Interviewer: Which surface of the target, a bacterial ABM domain-containing protein, does this nanobody cover?
Target: MVPFARHRNACNRFAIEPQSPDDKLGLSARSKGDPVHAVLITFQSSVGLDQLDEPFAAYARGLRDVPGLVSKTWIRDQATFGGFHLFVGRAEADSYLSSQMVADLTANRAFSDFEIRHFEVLERQSL
Starting nanobody: EVQLVESGGGLVQAGGSLRLSCVASGITISNNWMAWYRQPPGNERDWVATIIGSYTSYADSVKGRFTVSRDNAKNTLYLQMNSLEPEDTATYYCWDLNDNIWGQGTLVTVSS

Co-folded model of the target and the binder:
Amino acid sequence: MVPFARHRNACNRFAIEPQSPDDKLGLSARSKGDPVHAVLITFQSSVGLDQLDEPFAAYARGLRDVPGLVSKTWIRDQATFGGFHLFVGRAEADSYLSSQMVADLTANRAFSDFEIRHFEVLERQSL
Amino acid sequence: EVQLVESGGGLVQAGGSLRLSCVASGITISNNWMAWYRQPPGNERDWVATIIGSYTSYADSVKGRFTVSRDNAKNTLYLQMNSLEPEDTATYYCWDLNDNIWGQGTLVTVSS
């Protein structure tokens, strides 16, 4: 998927050069050799979406301060809630997962059955 | 027994200030996801403010006038309301998302 922020170069009339995978993901400034890392966190909630809307938005605004977080997308399937996270590297993902922010989330009695899965992003193959 | 009790409501003139308190008993709220809602007379309950850890968020209608905070030593959530307008007249409720518990509410009436 194209990131929310799109970057377009000015006119190039006769040649279209391929964008690097890092340019497509907005990661051109990251260290060489650190693969983009994804984390999927899912859980069940005893509180419904109508009451979670503003709390999830507030949590997401707090994520602006998390080093190396590229994006967070809130996701839902029936009673399962969660987020798909992209980080500039595994170290940044591990740091977030060890933070007080995540500790408070996973200790929240309204939420249960947490699953946390790690993925390497296949940057060349991704849109 | 677990409960949230709001207080600090009352009659105040427009332009005035009030501080609402929400005291929790039977649970500790220091790390809980907490919010304030209000229900104007004859209307639906509207979101006012949320506090999660150190992060706060406010409805547009109250931004710059209201401040949510908590005092962990007193197990209490606060809503400081400044520059009150008649449209702020409502019953104010605190909500503990972690335990899905609402307080009973405290009435705020802002007169012209």
């Amino acid at each position: 998927m194209v990131p929310f922020a799109r970057h377009r170069n000015a006119c190039n009339r006769f040649a279209i050069e391929p964008q690097s995978p890092d340019d497509k993901l907005g990661l051109s400034a990251r260290s060489k050799g650190d693969p983009v890392h994804a984390v999927l966190i899912t859980f069940q909630s005893s509180v419904g979406l109508d009451q979670l809307d503003e709390p999830f938005a507030a949590y997401a605004r707090g994520l602006r301060d998390v080093p190396g977080l590229v994006s967070k997308t809130w996701i839902r399937d029936q009673a399962t809630f969660g987020g798909f996270h992209l980080f500039v590297g595994r170290a940044e993902a591990d740091s977030y997962l060890s933070s007080q922010m995540v500790a408070d989330l996973t200790a929240n009695r309204a939420f249960s059955d947490f699953e946390i899965r790690h993925f390497e992003v296949l940057e060349r193959q991704s849109l | 027994e677990v409960q949230l009790v709001e207080s600090g409501g009352g009659l105040v003139q427009a332009g005035g200030s009030l501080r609402l308190s929400c005291v929790a008993s039977g649970i500790t709220i220091s790390n809980n996801w907490m919010a304030w809602y209000r229900q104007p007379p004859g209307n639906e309950r509207d979101w006012v403010a949320t506090i999660i850890g150190s992060y706060t968020s406010y409805a547009d209608s109250v931004k710059g006038r209201f401040t949510v905070s908590r005092d962990n030593a007193k197990n209490t959530l606060y809503l400081q309301m400044n520059s009150l307008e008649p449209e702020d007249t409502a019953t104010y409720y605190c909500w503990d998302l972690n335990d899905n518990i609402w307080g009973q509410g405290t009435l705020v009436t802002v007169s012209s």

Designer: Mostly two helical stretches, around the target's Pro55 and Leu105, and the loop holding Arg109. Numbering runs sequentially along each chain, without an antibody scheme. All structures and outcomes here are computed, not measured. Each mutant is compared with the template, the best design so far.

Interviewer: The binder's Asp99, in CDR3, forms a salt bridge with the target's Arg109. Would D99N leave binding unaffected?

Designer: No, predicted binding drops. Asn99 still hydrogen-bonds to Arg109, but a neutral amide probably cannot replace the charge attraction.

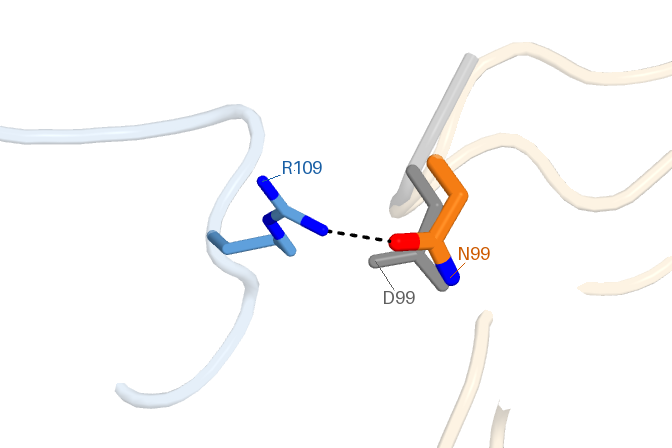
D99N beside Arg109, with the old side chain gray, the new one orange and target residues blue. Only one of the repeated predictions is pictured each time, with dashes for its possible hydrogen bonds; the discussion ignores those that don't recur across predictions.

Interviewer: The binder's Ser57, in CDR2, hydrogen-bonds to the target's Arg61, while Leu97, in CDR3, rests on Pro55. What should S57N/L97Y do?

Designer: It is expected to diminish binding greatly. Both contacts survive and Asn57 adds the target's Ala58, but the binder's Trp95 loses Val47. Tyrosine may be too bulky, though the substitutions aren't separated.

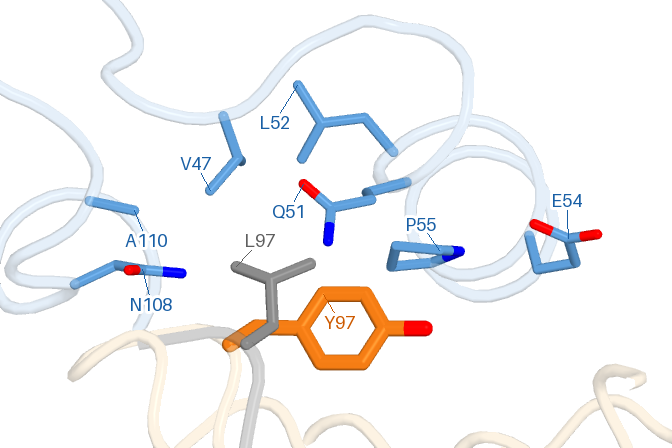
L97Y near the target's Val47, Gln51 and Pro55.

Interviewer: D99N/N100S changes the Arg109 partner and the binder's Asn100, which grazes the target's Gln51. Does it strengthen binding?

Designer: No, modelled binding gets weaker. Ser100 only brushes the target's Val47 and Ala110, and the salt bridge again becomes a hydrogen bond, a likely cost.

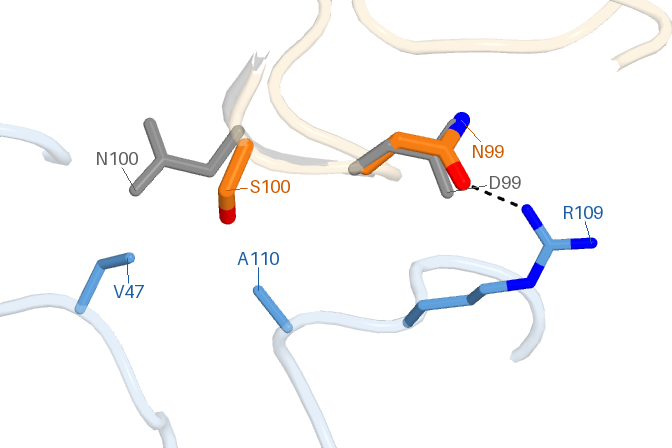
D99N/N100S near the target's Val47, Arg109 and Ala110, with the old binder laid onto the new pose.

Interviewer: Does D99T/N100G, at those same positions, weaken the interaction?

Designer: Yes, in the prediction. Gly100 still skims Gln51, but Thr99 has no stable partner, which again points to the missing charge.

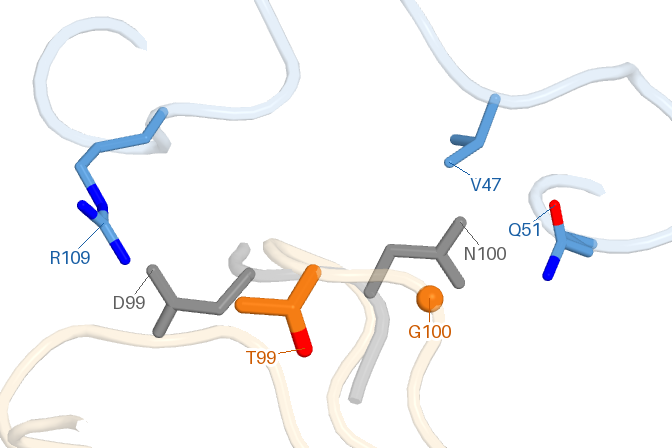
D99T/N100G near the target's Val47, Gln51 and Arg109.

Interviewer: In CDR2, the binder's Ser54 has no steady contact, and Ser57 bonds to the target's Arg61. Is binding better with S54E/S57N?

Designer: Yes, it is predicted to be better, and this becomes the template. The binder's Glu54 finds no steady partner, while Asn57 trades the Arg61 bond for packing against Ala58. The contacts don't clearly explain the gain, and neither substitution can claim it alone.

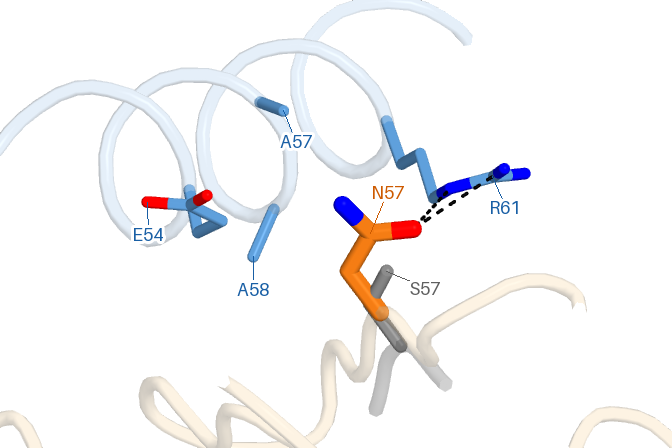
S57N among the target's Glu54, Ala57, Ala58 and Arg61.

Interviewer: The binder's Asn100 has only that faint contact with Gln51. Would N100L leave binding as it is?

Designer: No, computed binding falls sharply. Leu100 merely grazes the target's Ser46, Val47 and Ala110, while the binder's Trp95 loses Gln51 and Leu97 loses Val47. Leucine may unsettle CDR3 without getting buried itself.

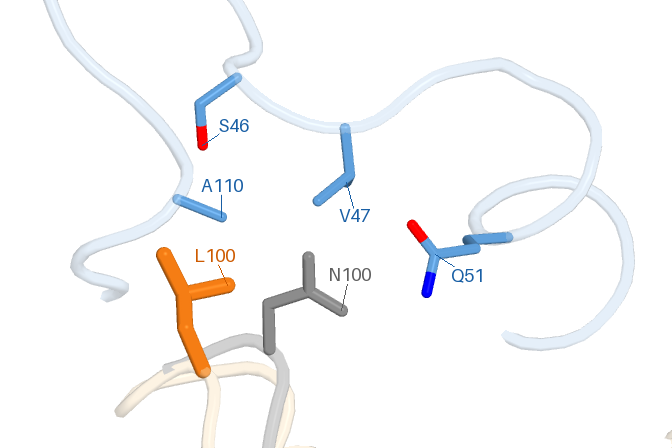
N100L near the target's Ser46, Val47, Gln51 and Ala110.

Interviewer: The binder's Asn32, in CDR1, brushes the target's Arg109, and Tyr55, in CDR2, lies against Gly62 and Met101. What is expected of N32A/Y55Q?

Designer: Much weaker predicted binding. Ala32 has no lasting contact, and Gln55 touches Arg61 and Gly62 but loses Met101. Glycine leaves a flat patch on a helix that may suit a ring, though either substitution could be responsible.

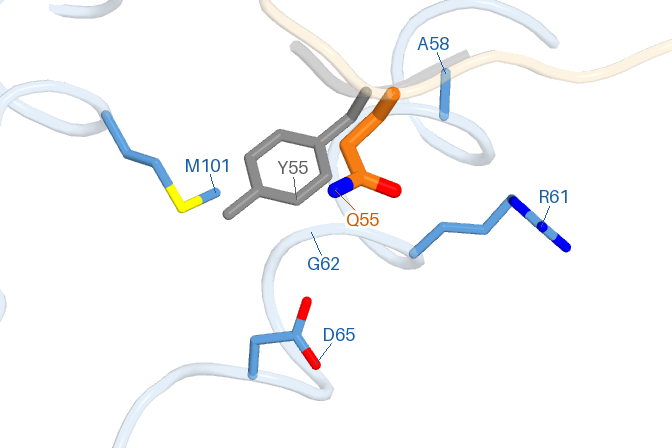
Y55Q near the target's Arg61, Gly62 and Met101.

Interviewer: Y55W/N57R replaces that tyrosine and the binder's Asn57, which sits against Ala58. Does it strengthen binding?

Designer: No, predicted binding stays about the same, so the template stands. Trp55 keeps Gly62 and Met101, and Arg57 forms a salt bridge with the target's Glu54 while touching Ala57 and Ala58. The binder's Ile52 loses Tyr59, perhaps offsetting any gain.

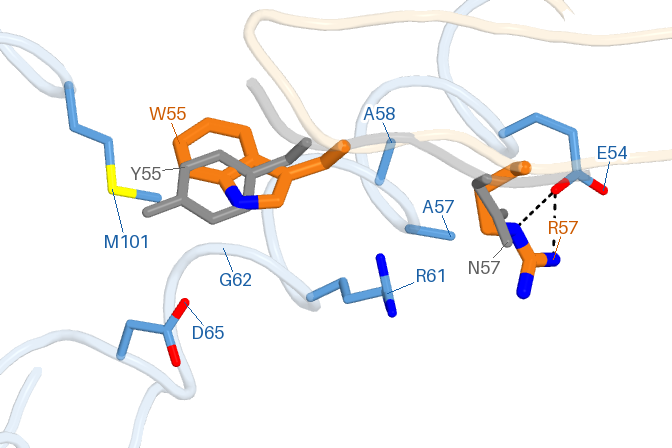
Y55W/N57R near the target's Glu54, Ala58, Gly62 and Met101.

Interviewer: The binder's Thr56, in CDR2, skims Ala58 and Arg61. Its Asn98, in CDR3, hydrogen-bonds to the target's Asn108 and pairs backbones with Ala110. Does T56K/N98T weaken the interaction?

Designer: Yes, severely, in the model. Lys56 has no steady partner. Thr98 keeps the Asn108 bond and touches Arg109, but the backbone pairing goes, so its branched side chain may disturb the fit between loops.

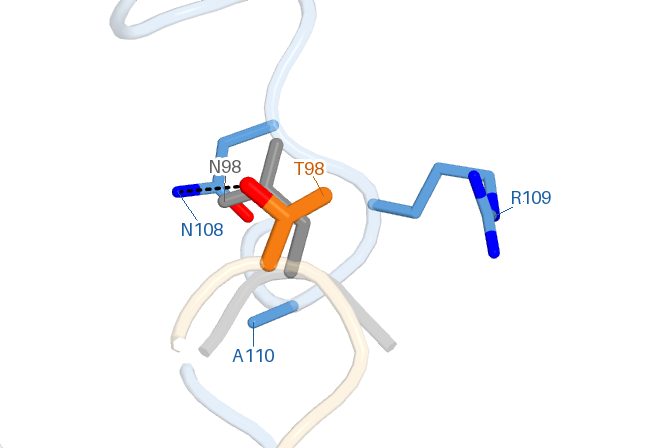
N98T beside the target's Asn108, Arg109 and Ala110.

Interviewer: The binder's Thr50, in CDR2, contacts Pro55 and Ala58, and Asp99 pairs with Arg109. Is binding better with T50L/D99Q?

Designer: No, it is predicted to be far worse. Leu50 keeps both contacts, but Gln99 hardly reaches Arg109, and the binder's Asn31 loses Asp104. Lost charge probably contributes, and leucine's bulk may too.

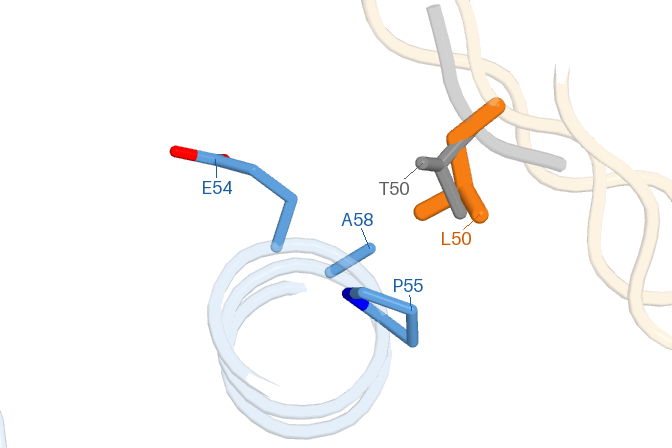
T50L near the target's Glu54, Pro55 and Ala58.

Interviewer: The binder's Ile52, in CDR2, sits against the target's Pro55, Ala58 and Tyr59. Would I52V leave binding unaffected?

Designer: No, predicted binding rises, and this mutant is the new template. Valine keeps all three contacts with one carbon fewer, and the binder's Tyr55 shifts from Met101 to Arg61. The smaller side chain may let CDR2 settle more comfortably on the helix.

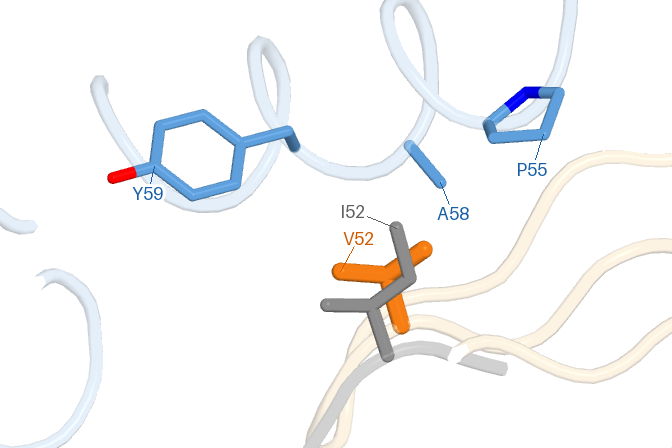
I52V against the target's Pro55, Ala58 and Tyr59.

Interviewer: What effect is expected from D99E, lengthening the binder's salt-bridge partner for Arg109?

Designer: Essentially none is expected, and Asp99 stays. Glu99 keeps the bridge and also lies against Arg109, suggesting that charge matters more than length.

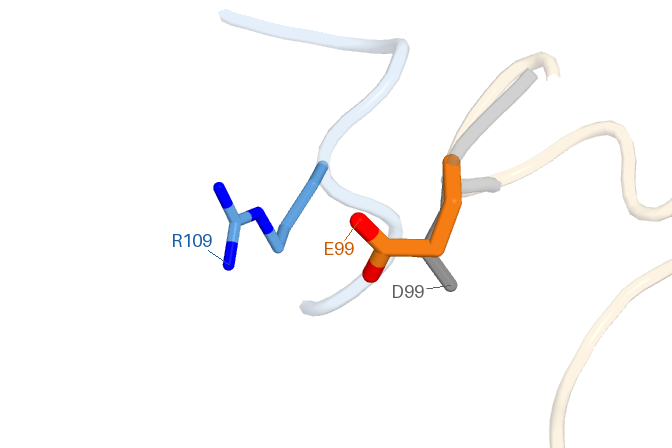
D99E beside the target's Arg109.

Interviewer: The binder's Val52 touches Pro55, Ala58 and Tyr59. Its Tyr55 now covers Arg61, Gly62 and Asp65, hydrogen-bonding to the last. Does V52F/Y55F strengthen binding?

Designer: No, modelled binding gets much weaker. Phe52 loses Pro55, and Phe55, lacking the hydroxyl, touches only Gly62 and Met101. The binder's Trp33 also loses Phe111. Crowding at position 52 and the missing hydrogen bond are both plausible causes.

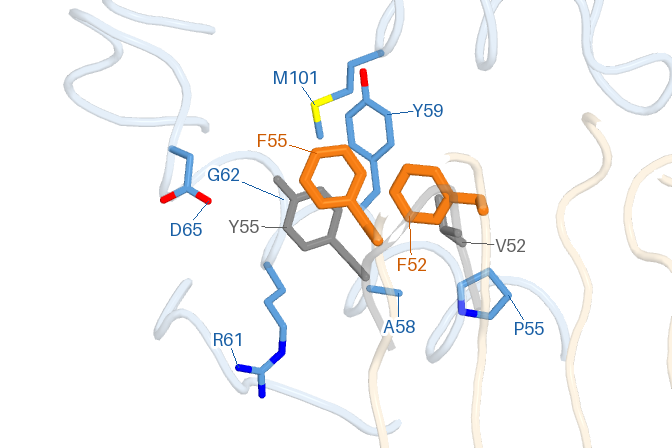
V52F/Y55F near the target's Pro55, Tyr59, Gly62 and Asp65.

Interviewer: N31G/Y55T changes that same tyrosine and the binder's Asn31, which rests on the target's Asp104 from CDR1. Does it weaken the interaction?

Designer: Yes, it is predicted to. Gly31 scarcely meets Asp104, and Thr55 touches Ala58, Arg61 and Gly62 but misses Asp65. Both replacements probably lack reach.

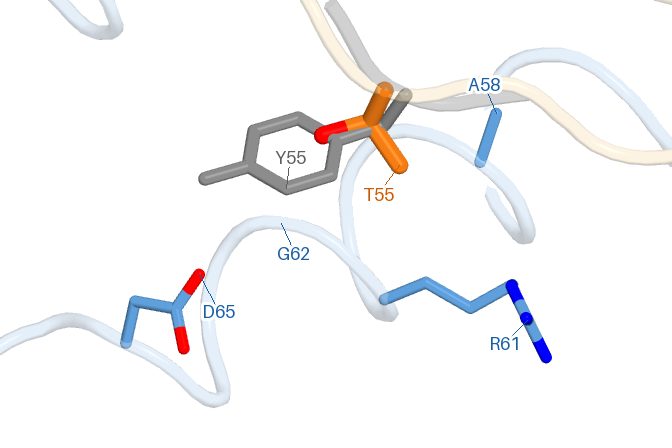
Y55T near the target's Ala58, Arg61, Gly62 and Asp65.

Interviewer: The binder's Thr50 sits on Pro55, and Asp99 bridges to Arg109. Is binding better with T50K/D99N?

Designer: No, the prediction is far worse, and no reliable pose emerges, so contacts can't explain it. D99N is already unfavorable alone, and a long, charged lysine may fit poorly against proline.

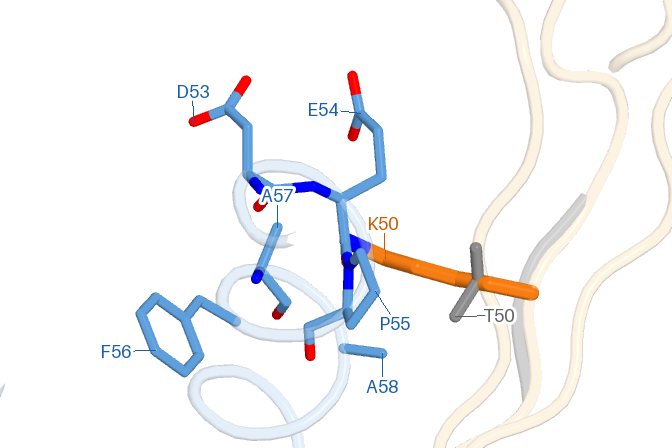
T50K near the target's Glu54, Pro55 and Ala58, with the mutant laid onto the earlier design's pose.

Interviewer: The binder's Trp33, in CDR1, nestles among the target's Pro55, Phe56, Tyr59, Leu105 and Phe111, with Thr50 also on Pro55. Would W33I/T50N leave binding unaffected?

Designer: No, computed binding drops. Ile33 retains only Pro55, while Asn50 touches the target's Glu54 and Pro55. Isoleucine is probably too small for that hydrophobic pocket.

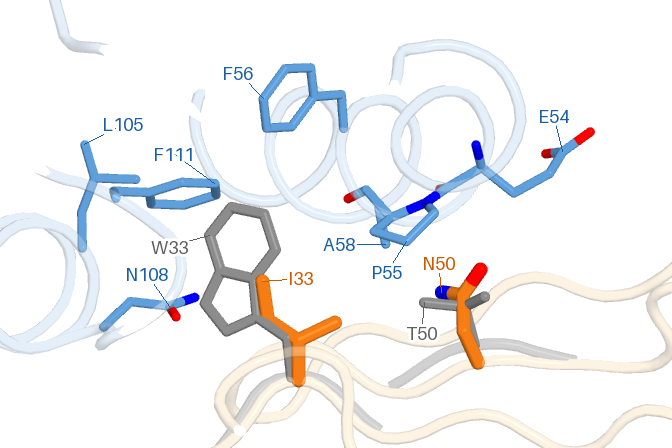
W33I/T50N near the target's Pro55, Phe56, Leu105 and Phe111.

Interviewer: T50Y/N98Q changes the binder's threonine on Pro55 and its asparagine bonded to Asn108 and Ala110. What is the expected effect?

Designer: A large predicted loss. Tyr50 touches the target's Glu54 and Pro55. Gln98 still contacts Asn108 but gives up both bonds for one to the backbone of Ala107. As with threonine, the Ala110 pairing disappears, suggesting that asparagine's shape matters, though Tyr50 may share the blame.

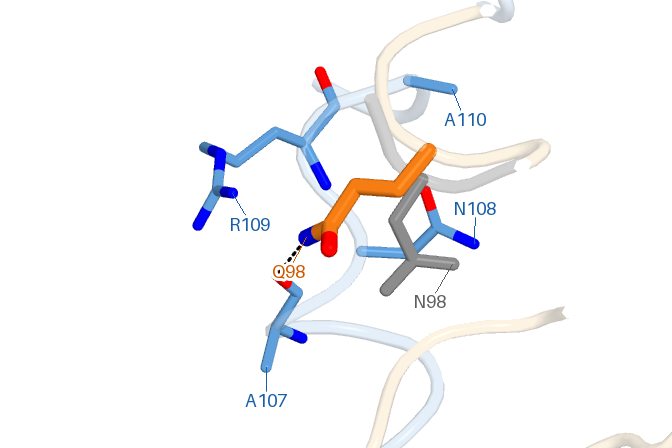
N98Q beside the target's Ala107, Asn108, Arg109 and Ala110.

Interviewer: The binder's Leu97 touches the target's Val47 and Pro55. Does L97Y alone strengthen binding?

Designer: No, predicted binding gets much weaker. Tyr97 keeps Pro55 but loses Val47. Both mutants carrying it fare badly, so this nonpolar spot seems to suit leucine better than a large ring.

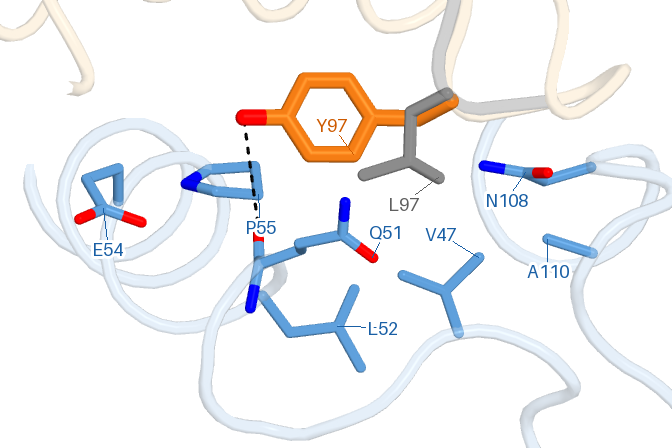
L97Y near the target's Val47, Leu52 and Pro55.

Interviewer: Does W33L, replacing the binder's tryptophan in the pocket around Phe56 and Leu105, weaken the interaction?

Designer: Yes, drastically, in the prediction, which yields no trustworthy pose. Like isoleucine, leucine is hydrophobic but presumably cannot span the pocket.

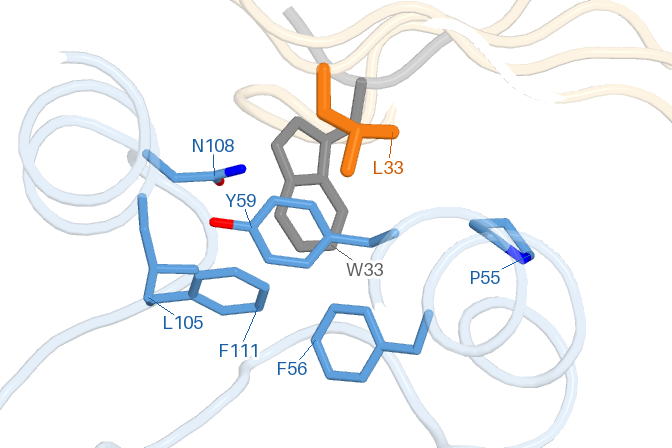
W33L near the target's Pro55, Phe56, Tyr59, Leu105 and Phe111.

Interviewer: Which design comes out best overall?

Designer: The one carrying I52V/S54E/S57N. It is predicted to bind far better than the start, with a confidently modelled interface.
Final nanobody: EVQLVESGGGLVQAGGSLRLSCVASGITISNNWMAWYRQPPGNERDWVATIVGEYTNYADSVKGRFTVSRDNAKNTLYLQMNSLEPEDTATYYCWDLNDNIWGQGTLVTVSS

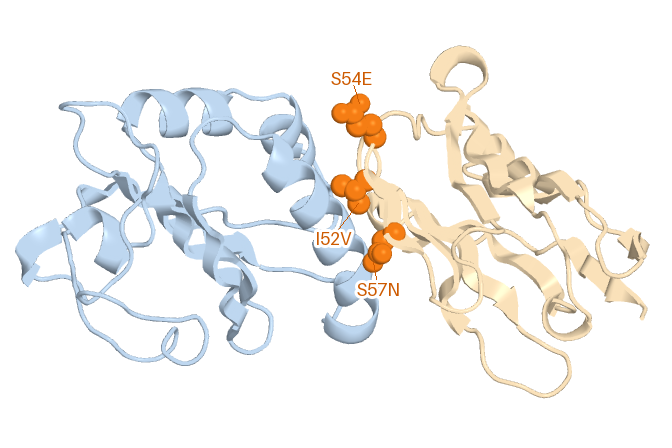
The final complex, with the target pale blue, the binder pale orange and side chains that differ from the start as orange spheres.

Interviewer: So what does this target want from a binder?

Designer: The predictions favor tryptophan at binder position 33 to fill the hydrophobic pocket, with compact side chains around the target's Pro55: Thr50, Val52 and Leu97. Position 55 seems to want a large aromatic, with tyrosine reaching the target's Asp65. The binder's Glu54 and Asn57 are favored as a pair, with Asn57 finally hydrogen-bonding to the target's Glu54. Against the target's loop, the predictions favor Asn98 for Asn108 and Ala110, and either acidic residue at 99 for Arg109.

They disfavor shrinking Trp33, neutralizing position 99, and placing tyrosine at 97 or leucine at 100. Larger residues at 50 and 52 and replacements for Asn98 also look unfavorable, though that evidence comes only from paired substitutions.